# An antibody Fv against a Ruminococcus DUF4314 protein

The target, a DUF4314 domain-containing protein from Ruminococcus: MRITSRNEVESYRSRYPAGTRICCDCMSDDPRPVPPGTTGTVIGVDDMCSIMVSWDNGQGLSLVPGVDSFHVISQEENISESPDMGMQL

The starting Fv: VH: EVKLVESGGGLVKPGGSLKLSCAASGFTFSKKSMSWVRQTPEKRLEWVVSILPLDFAGYLDSVKGRFTVSRDNARNILYLQMTSLRSEDTAMYFCARITRRFYSSYHVMDVWGAGTSVTVSS VL: DVLMTQTPLSLPVSLGDQASISCRSSQTLLFGNGYNRFDWFLQKPGQSPKLLIYKASNRFSGVPDRFSGSGSGTDFTLKISRVEAEDLGVYYCFQSKSLPFTFGGGTKLEIK

Backbone model:
């Protein structure tokens, strides 16, 4: 069993700073979950370690570490797949 | 139906120990954050501790090192182990459920128990 | 710590009066998404606190529409348009933006 402190909140803030692009993989215990595959932008991490997200579909539900599944979207991969670079034939 | 029932309060001398329990039913206990909140004889409310689904916990500074929150997800019981009790710890102790999915990205203590009384007196 | 200052400490009213309760925080409670981490609770005599208003202005389920919350940042107000006997008790404001989370000192709504 872990007992957490403000260090865990700061750890989550460092990993998920505001502006981070994120994808929901699974949000289970909710009557109106964010659908899998929905993307959004992190607004911040609150003092409950909830990752607050402005979802691209208009939803505003937070992600809860250990309950919801999600991953960060890399912007560098988007640049490497530009249409001109990917259309060599 | 959501219910929270506290127990384990009592009279204890300064320096003593007490373990409070909060039995929960009617929701997926392991997926919710929970809090202990106390009410002093002067009717002030003080947030004491919150525990998150990964068992991370944030404490009021005056209870750090003396109080430990934990839970048993198999039995749906939230605990507060209190040690080195002081007269200023005298209060009614409530457990509360925190709902993160209420109307967007917001957490709120939406269900409270009736409380259990703790008296620390010589 | 965020200090929550409620005024008045005691509010005597006649049934049917309009009532207004104020809470001021020592720091802004507004997050970047425009949400205030601010709630109102009511504790009726002999009961535990009950959620009344969340996110500054949203009535919790079952709360009558004579209750309304307003304000943002550091200044928040709870209004009751027509006080009924069941509204008597102590009102507490609460912030959950910054650890440690803190309550106001309470406002006792009571009959003149």
């Amino acid at each position: 069993m872990r007992i957490t402190s403000r260090n865990e909140v700061e750890s989550y803030r460092s990993r998920y700073p505001a502006g981070t692009r994120i994808c929901c993989d699974c949000m289970s215990d909710d009557p109106r979950p964010v659908p899998p595959g929905t993307t959004g932008t992190v607004i911040g991490v609150d003092d409950m370690c909830s990752i607050m997200v402005s979802w691209d579909n208009g939803q505003g539900l937070s992600l809860v570490p250990g309950v919801d599944s999600f991953h960060v979207i890399s912007q560098e991969e988007n640049i490497s797949e530009s249409p001109d670079m990917g259309m060599q034939l | 139906e959501v219910k929270l029932v506290e127990s384990g309060g009592g009279l204890v001398k300064p320096g003593g120990s007490l373990k409070l329990s909060c039995a929960a039913s009617g929701f997926t206990f392991s997926k919710k954050s929970m809090s202990w909140v106390r009410q002093t004889p002067e009717k002030r409310l003080e947030w004491v501790v919150s525990i998150l689904p990964l068992d991370f916990a944030g404490y009021l500074d005056s209870v750090k090192g003396r109080f430990t929150v934990s839970r048993d997800n198999a039995r749906n019981i939230l605990y507060l182990q209190m040690t080195s009790l002081r007269s200023e710890d005298t209060a009614m102790y409530f457990c509360a459920r925190i709902t993160r999915r209420f109307y967007s990205s917001y957490h709120v203590m939406d269900v409270w128990g009736a409380g259990t009384s703790v008296t620390v007196s010589s | 710590d965020v200090l929550m200052t409620q005024t008045p400490l005691s509010l005597p009213v006649s049934l049917g009066d309009q009532a207004s309760i104020s809470c001021r925080s020592s720091q802004t409670l507004l997050f970047g998404n425009g949400y205030n981490r601010f709630d109102w609770f009511l504790q009726k005599p002999g009961q535990s606190p009950k959620l009344l208003i969340y996110k500054a202005s949203n009535r919790f389920s079952g709360v009558p529409d004579r209750f309304s919350g307003s304000g943002s940042g550091t200044d928040f107000t709870l209004k009751i348009s027509r006080v009924e006997a069941e509204d008597l008790g102590v009102y507490y404001c609460f912030q959950s933006k910054s650890l440690p989370f803190t309550f106001g000192g309470g406002t006792k709504l009571e009959i003149k």

The site takes in the target's N-terminal segment, its strands around I43–M52, and loops near D29 and G60–D68. CDR-H2 spans the N terminus, M48 and P65, while CDR-H3 follows G60–V64 and CDR-H1 meets D29. The light chain covers D46, D47 and M52.

All structures are predictions, and every effect on binding is inferred from them without any measurement. Numbering is sequential along each chain. Binder residues are marked VH or VL, and unmarked residues are the target's. Each variant is compared with the parent, the best design up to that point.

## The D47 turn, the G60 loop and the N terminus

The first variant is VH Y103S + VL K97L + VL L99G. VH Y103 has no steady contact and VL K97 grazes D47, while VL L99 packs against D47 and hydrogen-bonds to it through its backbone. The combination is predicted to diminish binding. Glycine keeps the hydrogen bond but loses the packing, and the other new residues only brush the target. That loss is a plausible cause, though no edit is isolated.

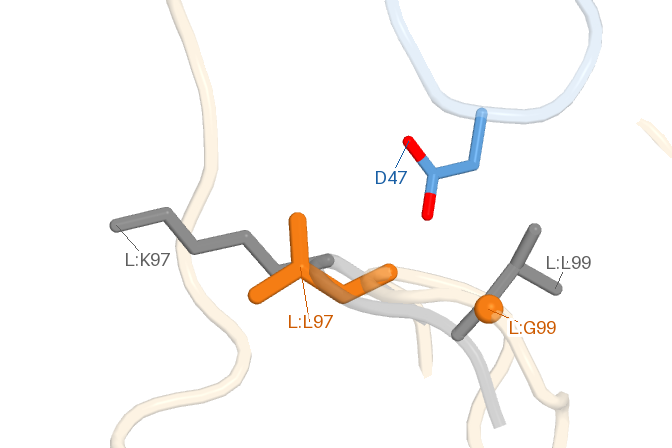
VL L99G and VL K97L beside target D47, with old side chains gray, new ones orange and target residues blue. Here and below, any dashes link polar atoms that lie close in one sampled model; only those that persist from model to model count as bonds in the text.

VH S105K replaces a serine that hydrogen-bonds to the G60 backbone and rests on L61 and S62. This is a far poorer predicted binder, and the complex cannot be modelled with confidence. A long, positively charged side chain probably has no room against this loop.

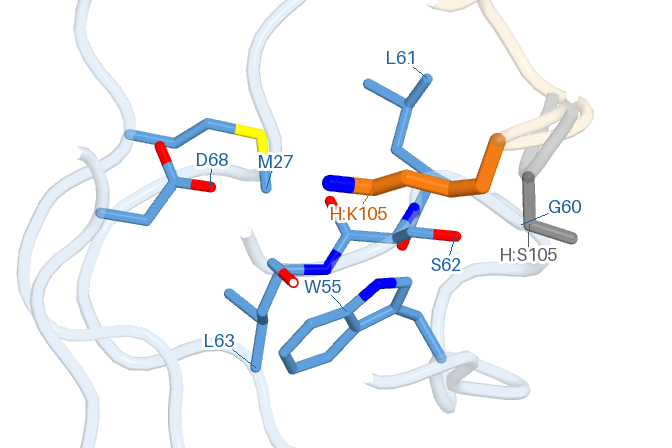
VH S105K laid onto the parent's pose, near target G60, L61, S62 and L63.

In VH D55R + VH F56T + VL S98Q, the main contact at stake is VH F56, which lies against R2, T4, E8 and Y12. VH D55 skims R2–T4, and VL S98 skims D47. Predicted binding is diminished. Threonine reaches only E8, arginine finds no steady partner, and glutamine stays marginal; contacts from VH I98 to M48 and VH S105 to S62 also disappear. Losing the ring's coverage may matter most, but the edits are confounded.

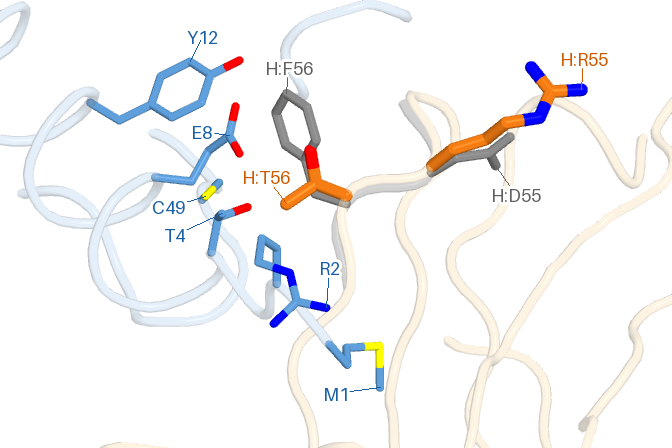
VH F56T and VH D55R near target R2, T4, E8 and Y12.

VH A57Y enlarges a residue that lightly touches I3–S5. Predicted binding is essentially unchanged. Tyrosine only brushes R2–T4, so its bulk seems to find nothing to fill.

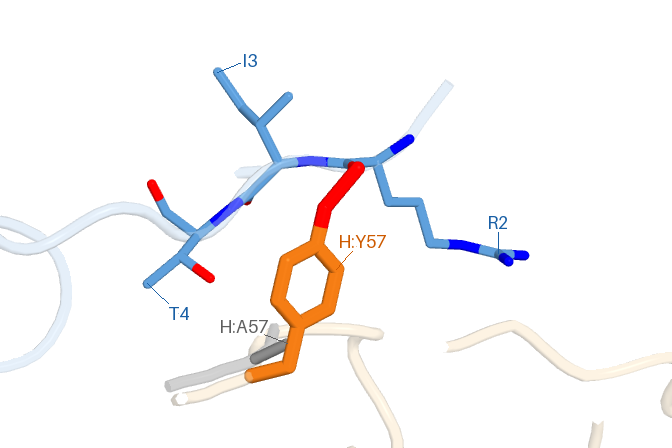
VH A57Y alongside target R2, I3 and T4.

## CDR-L1 and the G60–G66 stretch

VL F38L alters a residue with no steady target contact. The variant is about as good a predicted binder as the parent. Leucine also stays clear of the target, and VH S105 loses its packing on S62 at no evident cost.

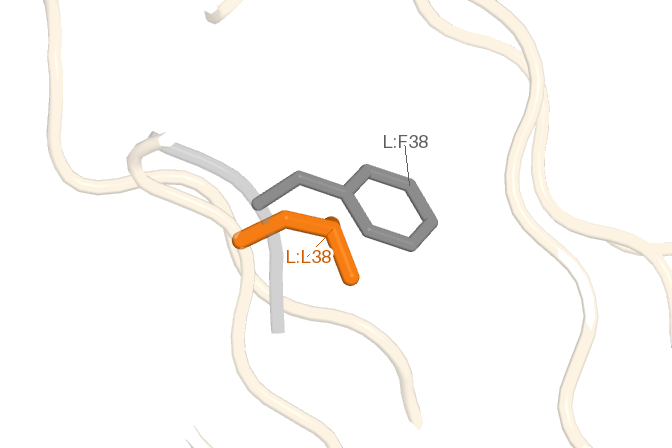
VL F38L, with no target residue close enough to be drawn.

VH S105D changes the serine that bonds to G60 and packs on L61 and S62. The edit is predicted to be neutral. Aspartate rests on G60 and L61 and hydrogen-bonds to both the backbone and side chain of S62, while VH A57 gains a backbone bond to S5. Taken with the lysine result, this suggests that the position suits short polar residues.

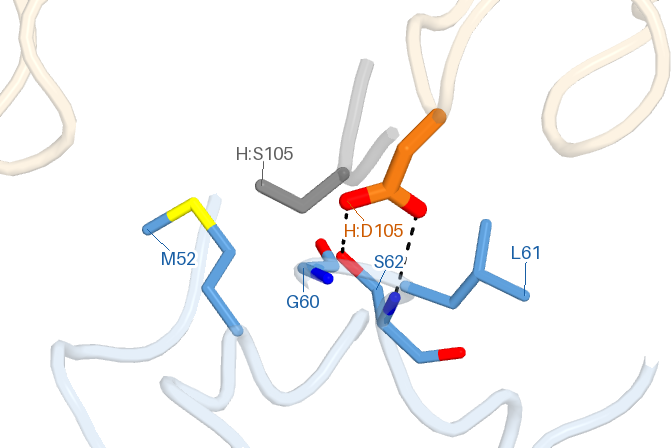
VH S105D among target M52, G60, L61 and S62.

VL F31V removes a ring that sits on D46 and M52. Predicted binding holds level. Valine makes no steady contact and VL N33 leaves I43, so these contacts apparently contribute little in this parent.

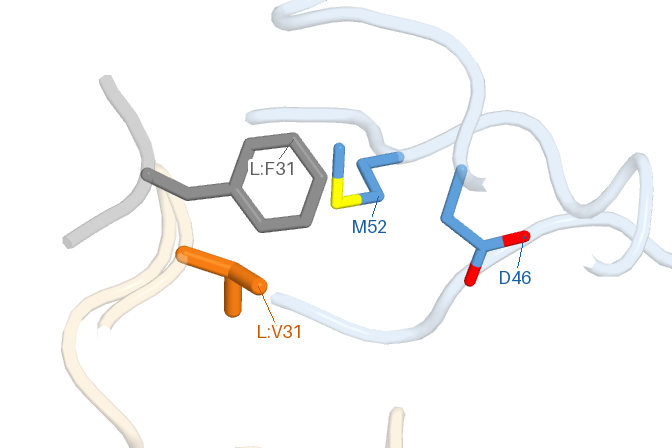
VL F31V opposite target D46 and M52.

VH L54A trims a leucine lying over P65 and G66, and the result is a poorer predicted binder. Alanine hardly reaches either residue, and new packing of VH S105 on M52 does not compensate. The position probably needs enough length to engage this turn.

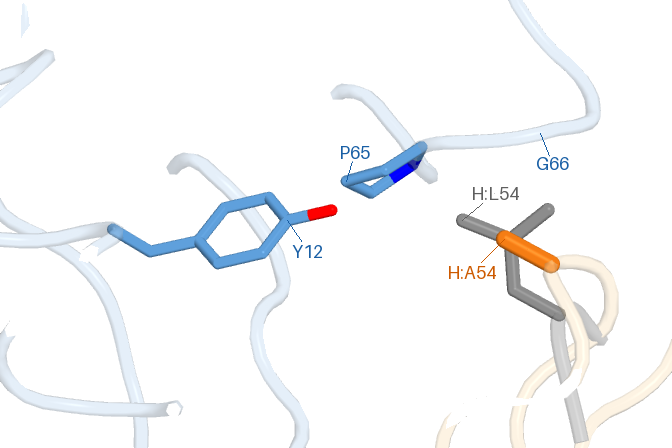
VH L54A near target Y12, P65 and G66.

## The I43–M52 face

VL G34V adds a side chain where glycine has no steady contact. It is predicted to boost binding and becomes the parent. Valine takes over from VL N33 on I43, and VL Y35 now packs on M52. VL F31 also lies more broadly in this model, across I43–D46 and M52. Better hydrophobic coverage of the strands is the likely gain.

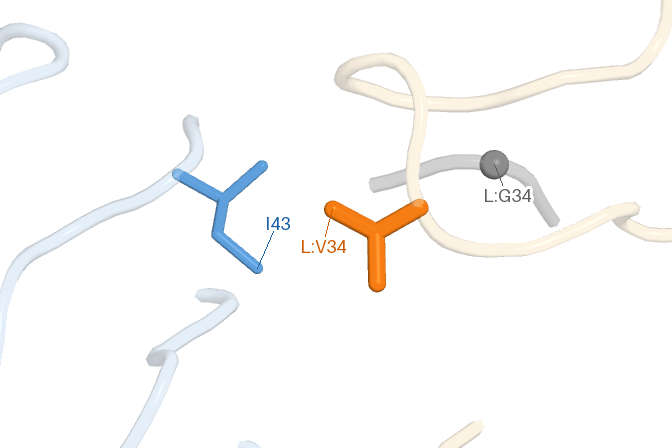
VL G34V next to target I43.

VL F31E puts a carboxylate in place of that broadly seated ring. The edit is predicted to diminish binding. Glutamate retains only M52, although VH R100 picks up L61. Negative charge near D46 may be unfavorable, and the ring now has more packing to lose than when valine replaced it.

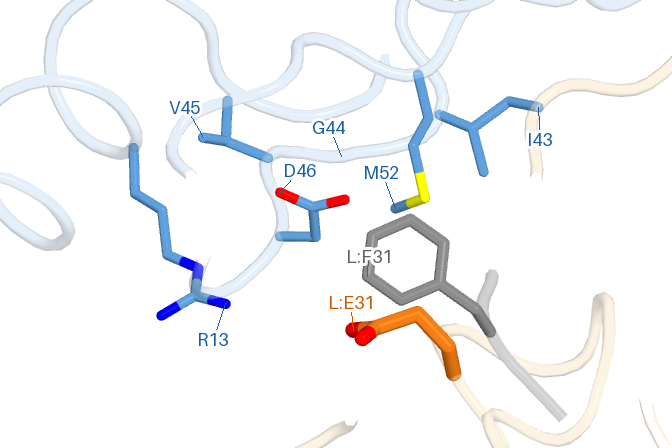
VL F31E facing target I43–D46 and M52.

Next comes VH L52R + VL F31I + VL K97L. VH L52 rests on M48, VL F31 covers the strand face, and VL K97 grazes D47. Predicted binding falls steeply, and no reliable pose emerges. The other two edits also occur in variants that keep a pose, which casts suspicion on burying arginine against M48 without proving it responsible.

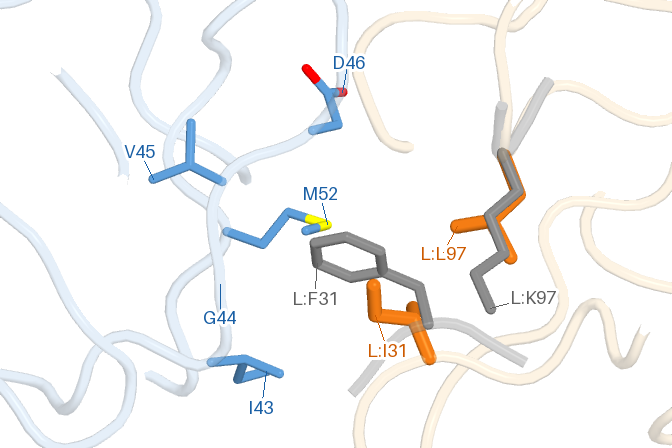
VL F31I and VL K97L, shown with target I43–D46 and M52.

VH S50Y + VH L52F + VL F31I changes the same ring and two neighbors of M48: VH S50 skims it and VH L52 packs against it. This is a poorer predicted binder. Tyrosine bonds to the D47 backbone and touches M48, and phenylalanine reaches M48, C49 and V64, but isoleucine keeps only M52. The light-chain loss may outweigh the additions, or the larger rings may fit badly.

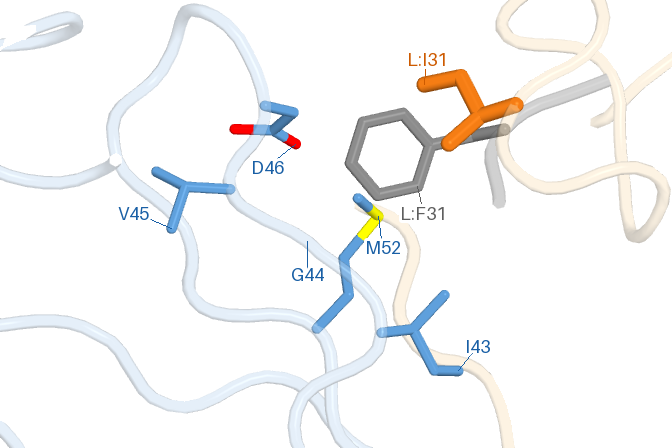
VL F31I against target I43–D46 and M52.

VH G58S + VH S104D + VL F31L pairs another replacement of the ring with edits at residues that brush M48 (VH G58) and G60 and L61 (VH S104). Together they are predicted to diminish binding. Serine grazes R6, aspartate has no steady contact, and leucine holds only M52. Leucine is not isolated here, but like glutamate and isoleucine it fails to span I43–D46.

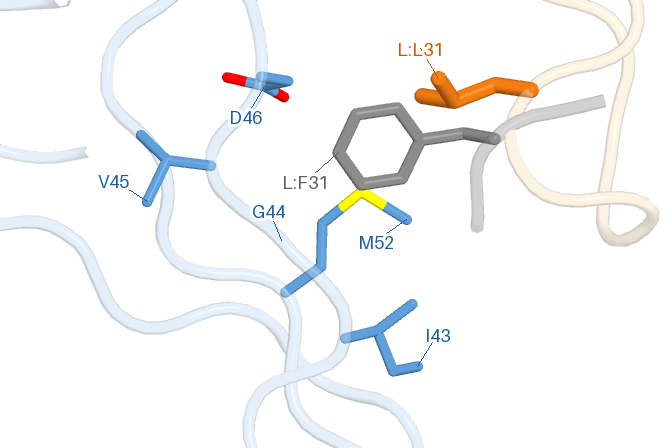
VL F31L over target I43–D46 and M52.

VL Y35N replaces the tyrosine resting on M52. The prediction shows no appreciable change in binding. Asparagine has no steady contact, so this packing appears dispensable, perhaps because VL F31 also covers M52.

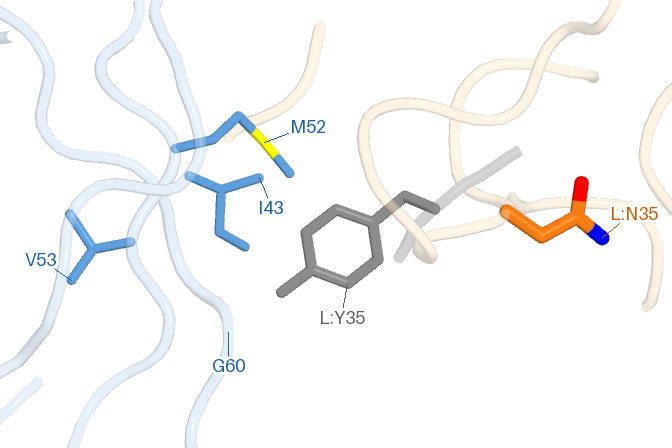
VL Y35N near target I43, M52, V53 and G60.

## Around the target's acidic residues

VH R100Q alters an arginine that, in this parent, packs on V64. Predicted binding stays about the same. Glutamine packs on M48 and V64 and hydrogen-bonds to S50 and the M48 backbone. VH R101 gains contacts with M27 and S62 and a salt bridge to D30, while VL F31 loses G44. The added contacts bring no evident benefit, and the arginine stays.

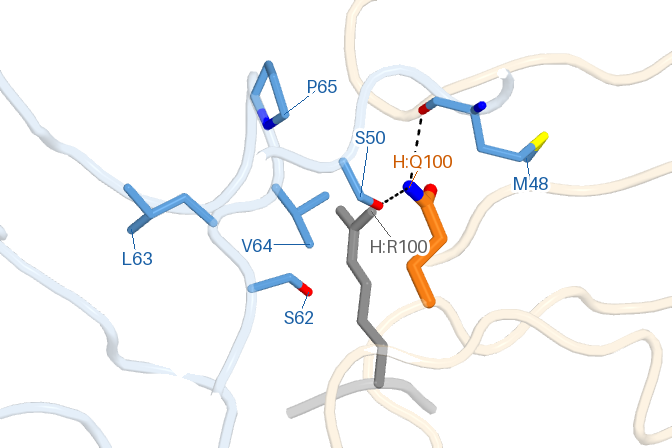
VH R100Q among target M48, S50, S62 and V64.

VL R37P replaces the arginine that forms a salt bridge with D46. It yields a poorer predicted binder. Proline makes no steady contact, and VL F31 slips off V45. The lost charge pair is the simplest explanation, though proline may also distort CDR-L1.

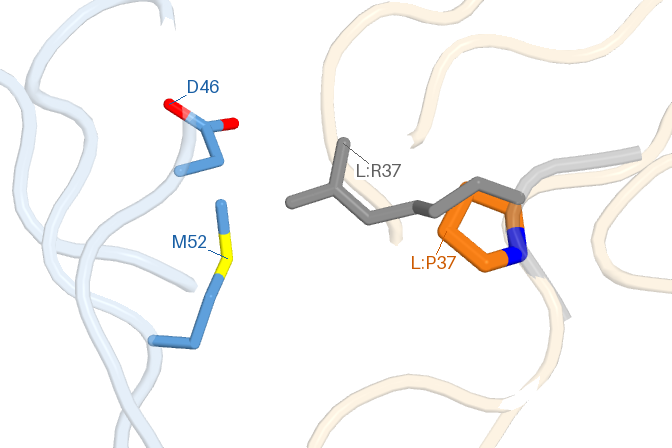
VL R37P near target D46 and M52.

VH T28S + VH L54N + VH F56R edits one residue without steady contact and two in the interface. VH L54 covers P65 and G66, and VH F56 lies on R2, E8, Y12 and C49. The set is predicted to boost binding, and all three edits pass into the new parent.

Serine stays off the target, while asparagine packs on V64 and hydrogen-bonds to the P65 backbone. Arginine forms a salt bridge with E8 and packs on T4, M48 and C49, despite the like charge of R2 nearby. VH A57 gains a backbone bond to R2, VH S105 packs on G60 and VH H107 bonds to S62, whereas VL Y35 leaves M52 and VL F101 leaves M48. Unlike the earlier alanine and threonine, the CDR-H2 replacements seem to retain reach while adding polar pairing, though neither can be credited alone.

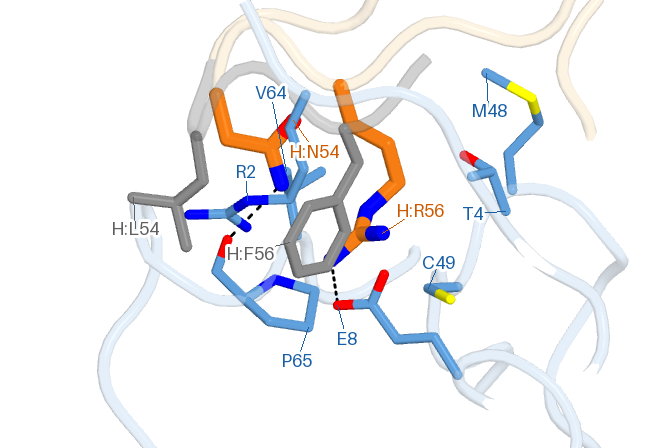
VH F56R and VH L54N with target R2, T4, E8, C49, V64 and P65.

VH R101M replaces an arginine that packs on D30 and P31. The variant is a better predicted binder and is carried forward. Methionine only brushes G60 and L61, so its own contacts do not explain the gain. Elsewhere, VH R100 settles on D29, VH T68 meets M1, and VH R56 trades packing on M48 for R2, hinting at an indirect adjustment of the pose.

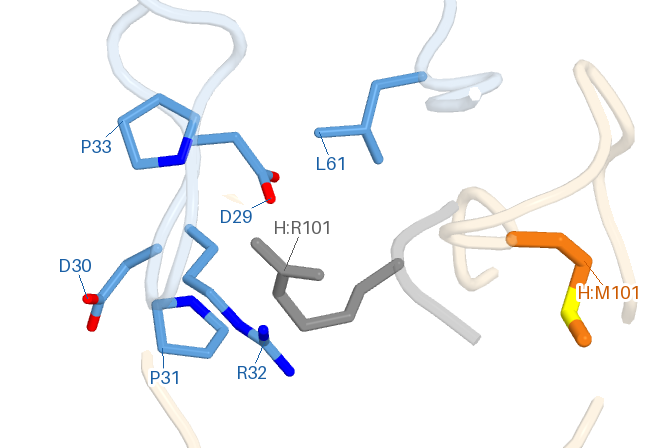
VH R101M near target D29, D30, P31, R32 and L61.

## The resulting complex

The best design carries VH T28S + VH L54N + VH F56R + VH R101M and VL G34V. It is a far better predicted binder than the start, with a confidently modelled interface.

Its sequence: VH: EVKLVESGGGLVKPGGSLKLSCAASGFSFSKKSMSWVRQTPEKRLEWVVSILPNDRAGYLDSVKGRFTVSRDNARNILYLQMTSLRSEDTAMYFCARITRMFYSSYHVMDVWGAGTSVTVSS VL: DVLMTQTPLSLPVSLGDQASISCRSSQTLLFGNVYNRFDWFLQKPGQSPKLLIYKASNRFSGVPDRFSGSGSGTDFTLKISRVEAEDLGVYYCFQSKSLPFTFGGGTKLEIK

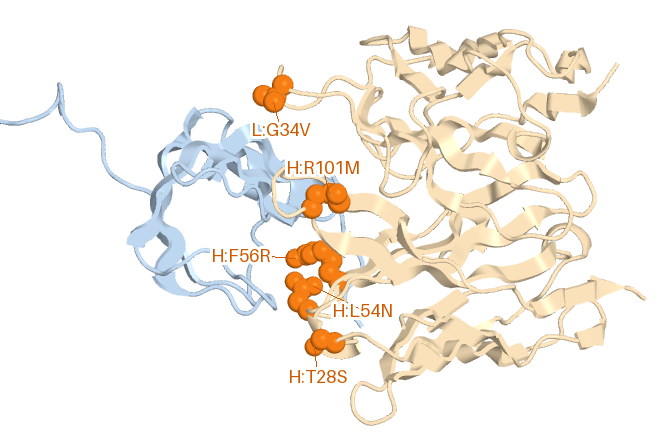
The whole final complex, with the target pale blue, the binder pale orange and the side chains that differ from the start as orange spheres.

## What the target wants

On the strand face, the predictions favor a small hydrophobe at VL 34 against I43 and, alongside it, phenylalanine at VL 31 across I43–D46 and M52. They also favor arginine at VL 37 for D46. VH L52, VL L99 and VL F101 give M48 nonpolar neighbors, with VL L99 also bonding to D47.

In CDR-H2, they favor side chains with reach and polar ends, supported as a set: asparagine at VH 54 for the P65 backbone and arginine at VH 56 for E8. The backbone of VH A57 pairs with the target's N terminus. In CDR-H3, a short polar residue suits VH 105 against the G60 loop, and methionine is preferred to arginine at VH 101. VH R100 bridges D29 and D68 in the final model, although glutamine was tolerated in an earlier parent.

The predictions argue against lysine at VH 105, alanine at VH 54, proline at VL 37 and glutamate at VL 31. With less certainty, because these came in combination, they also disfavor arginine at VH 52, threonine at VH 56, glycine at VL 99, and leucine or isoleucine at VL 31.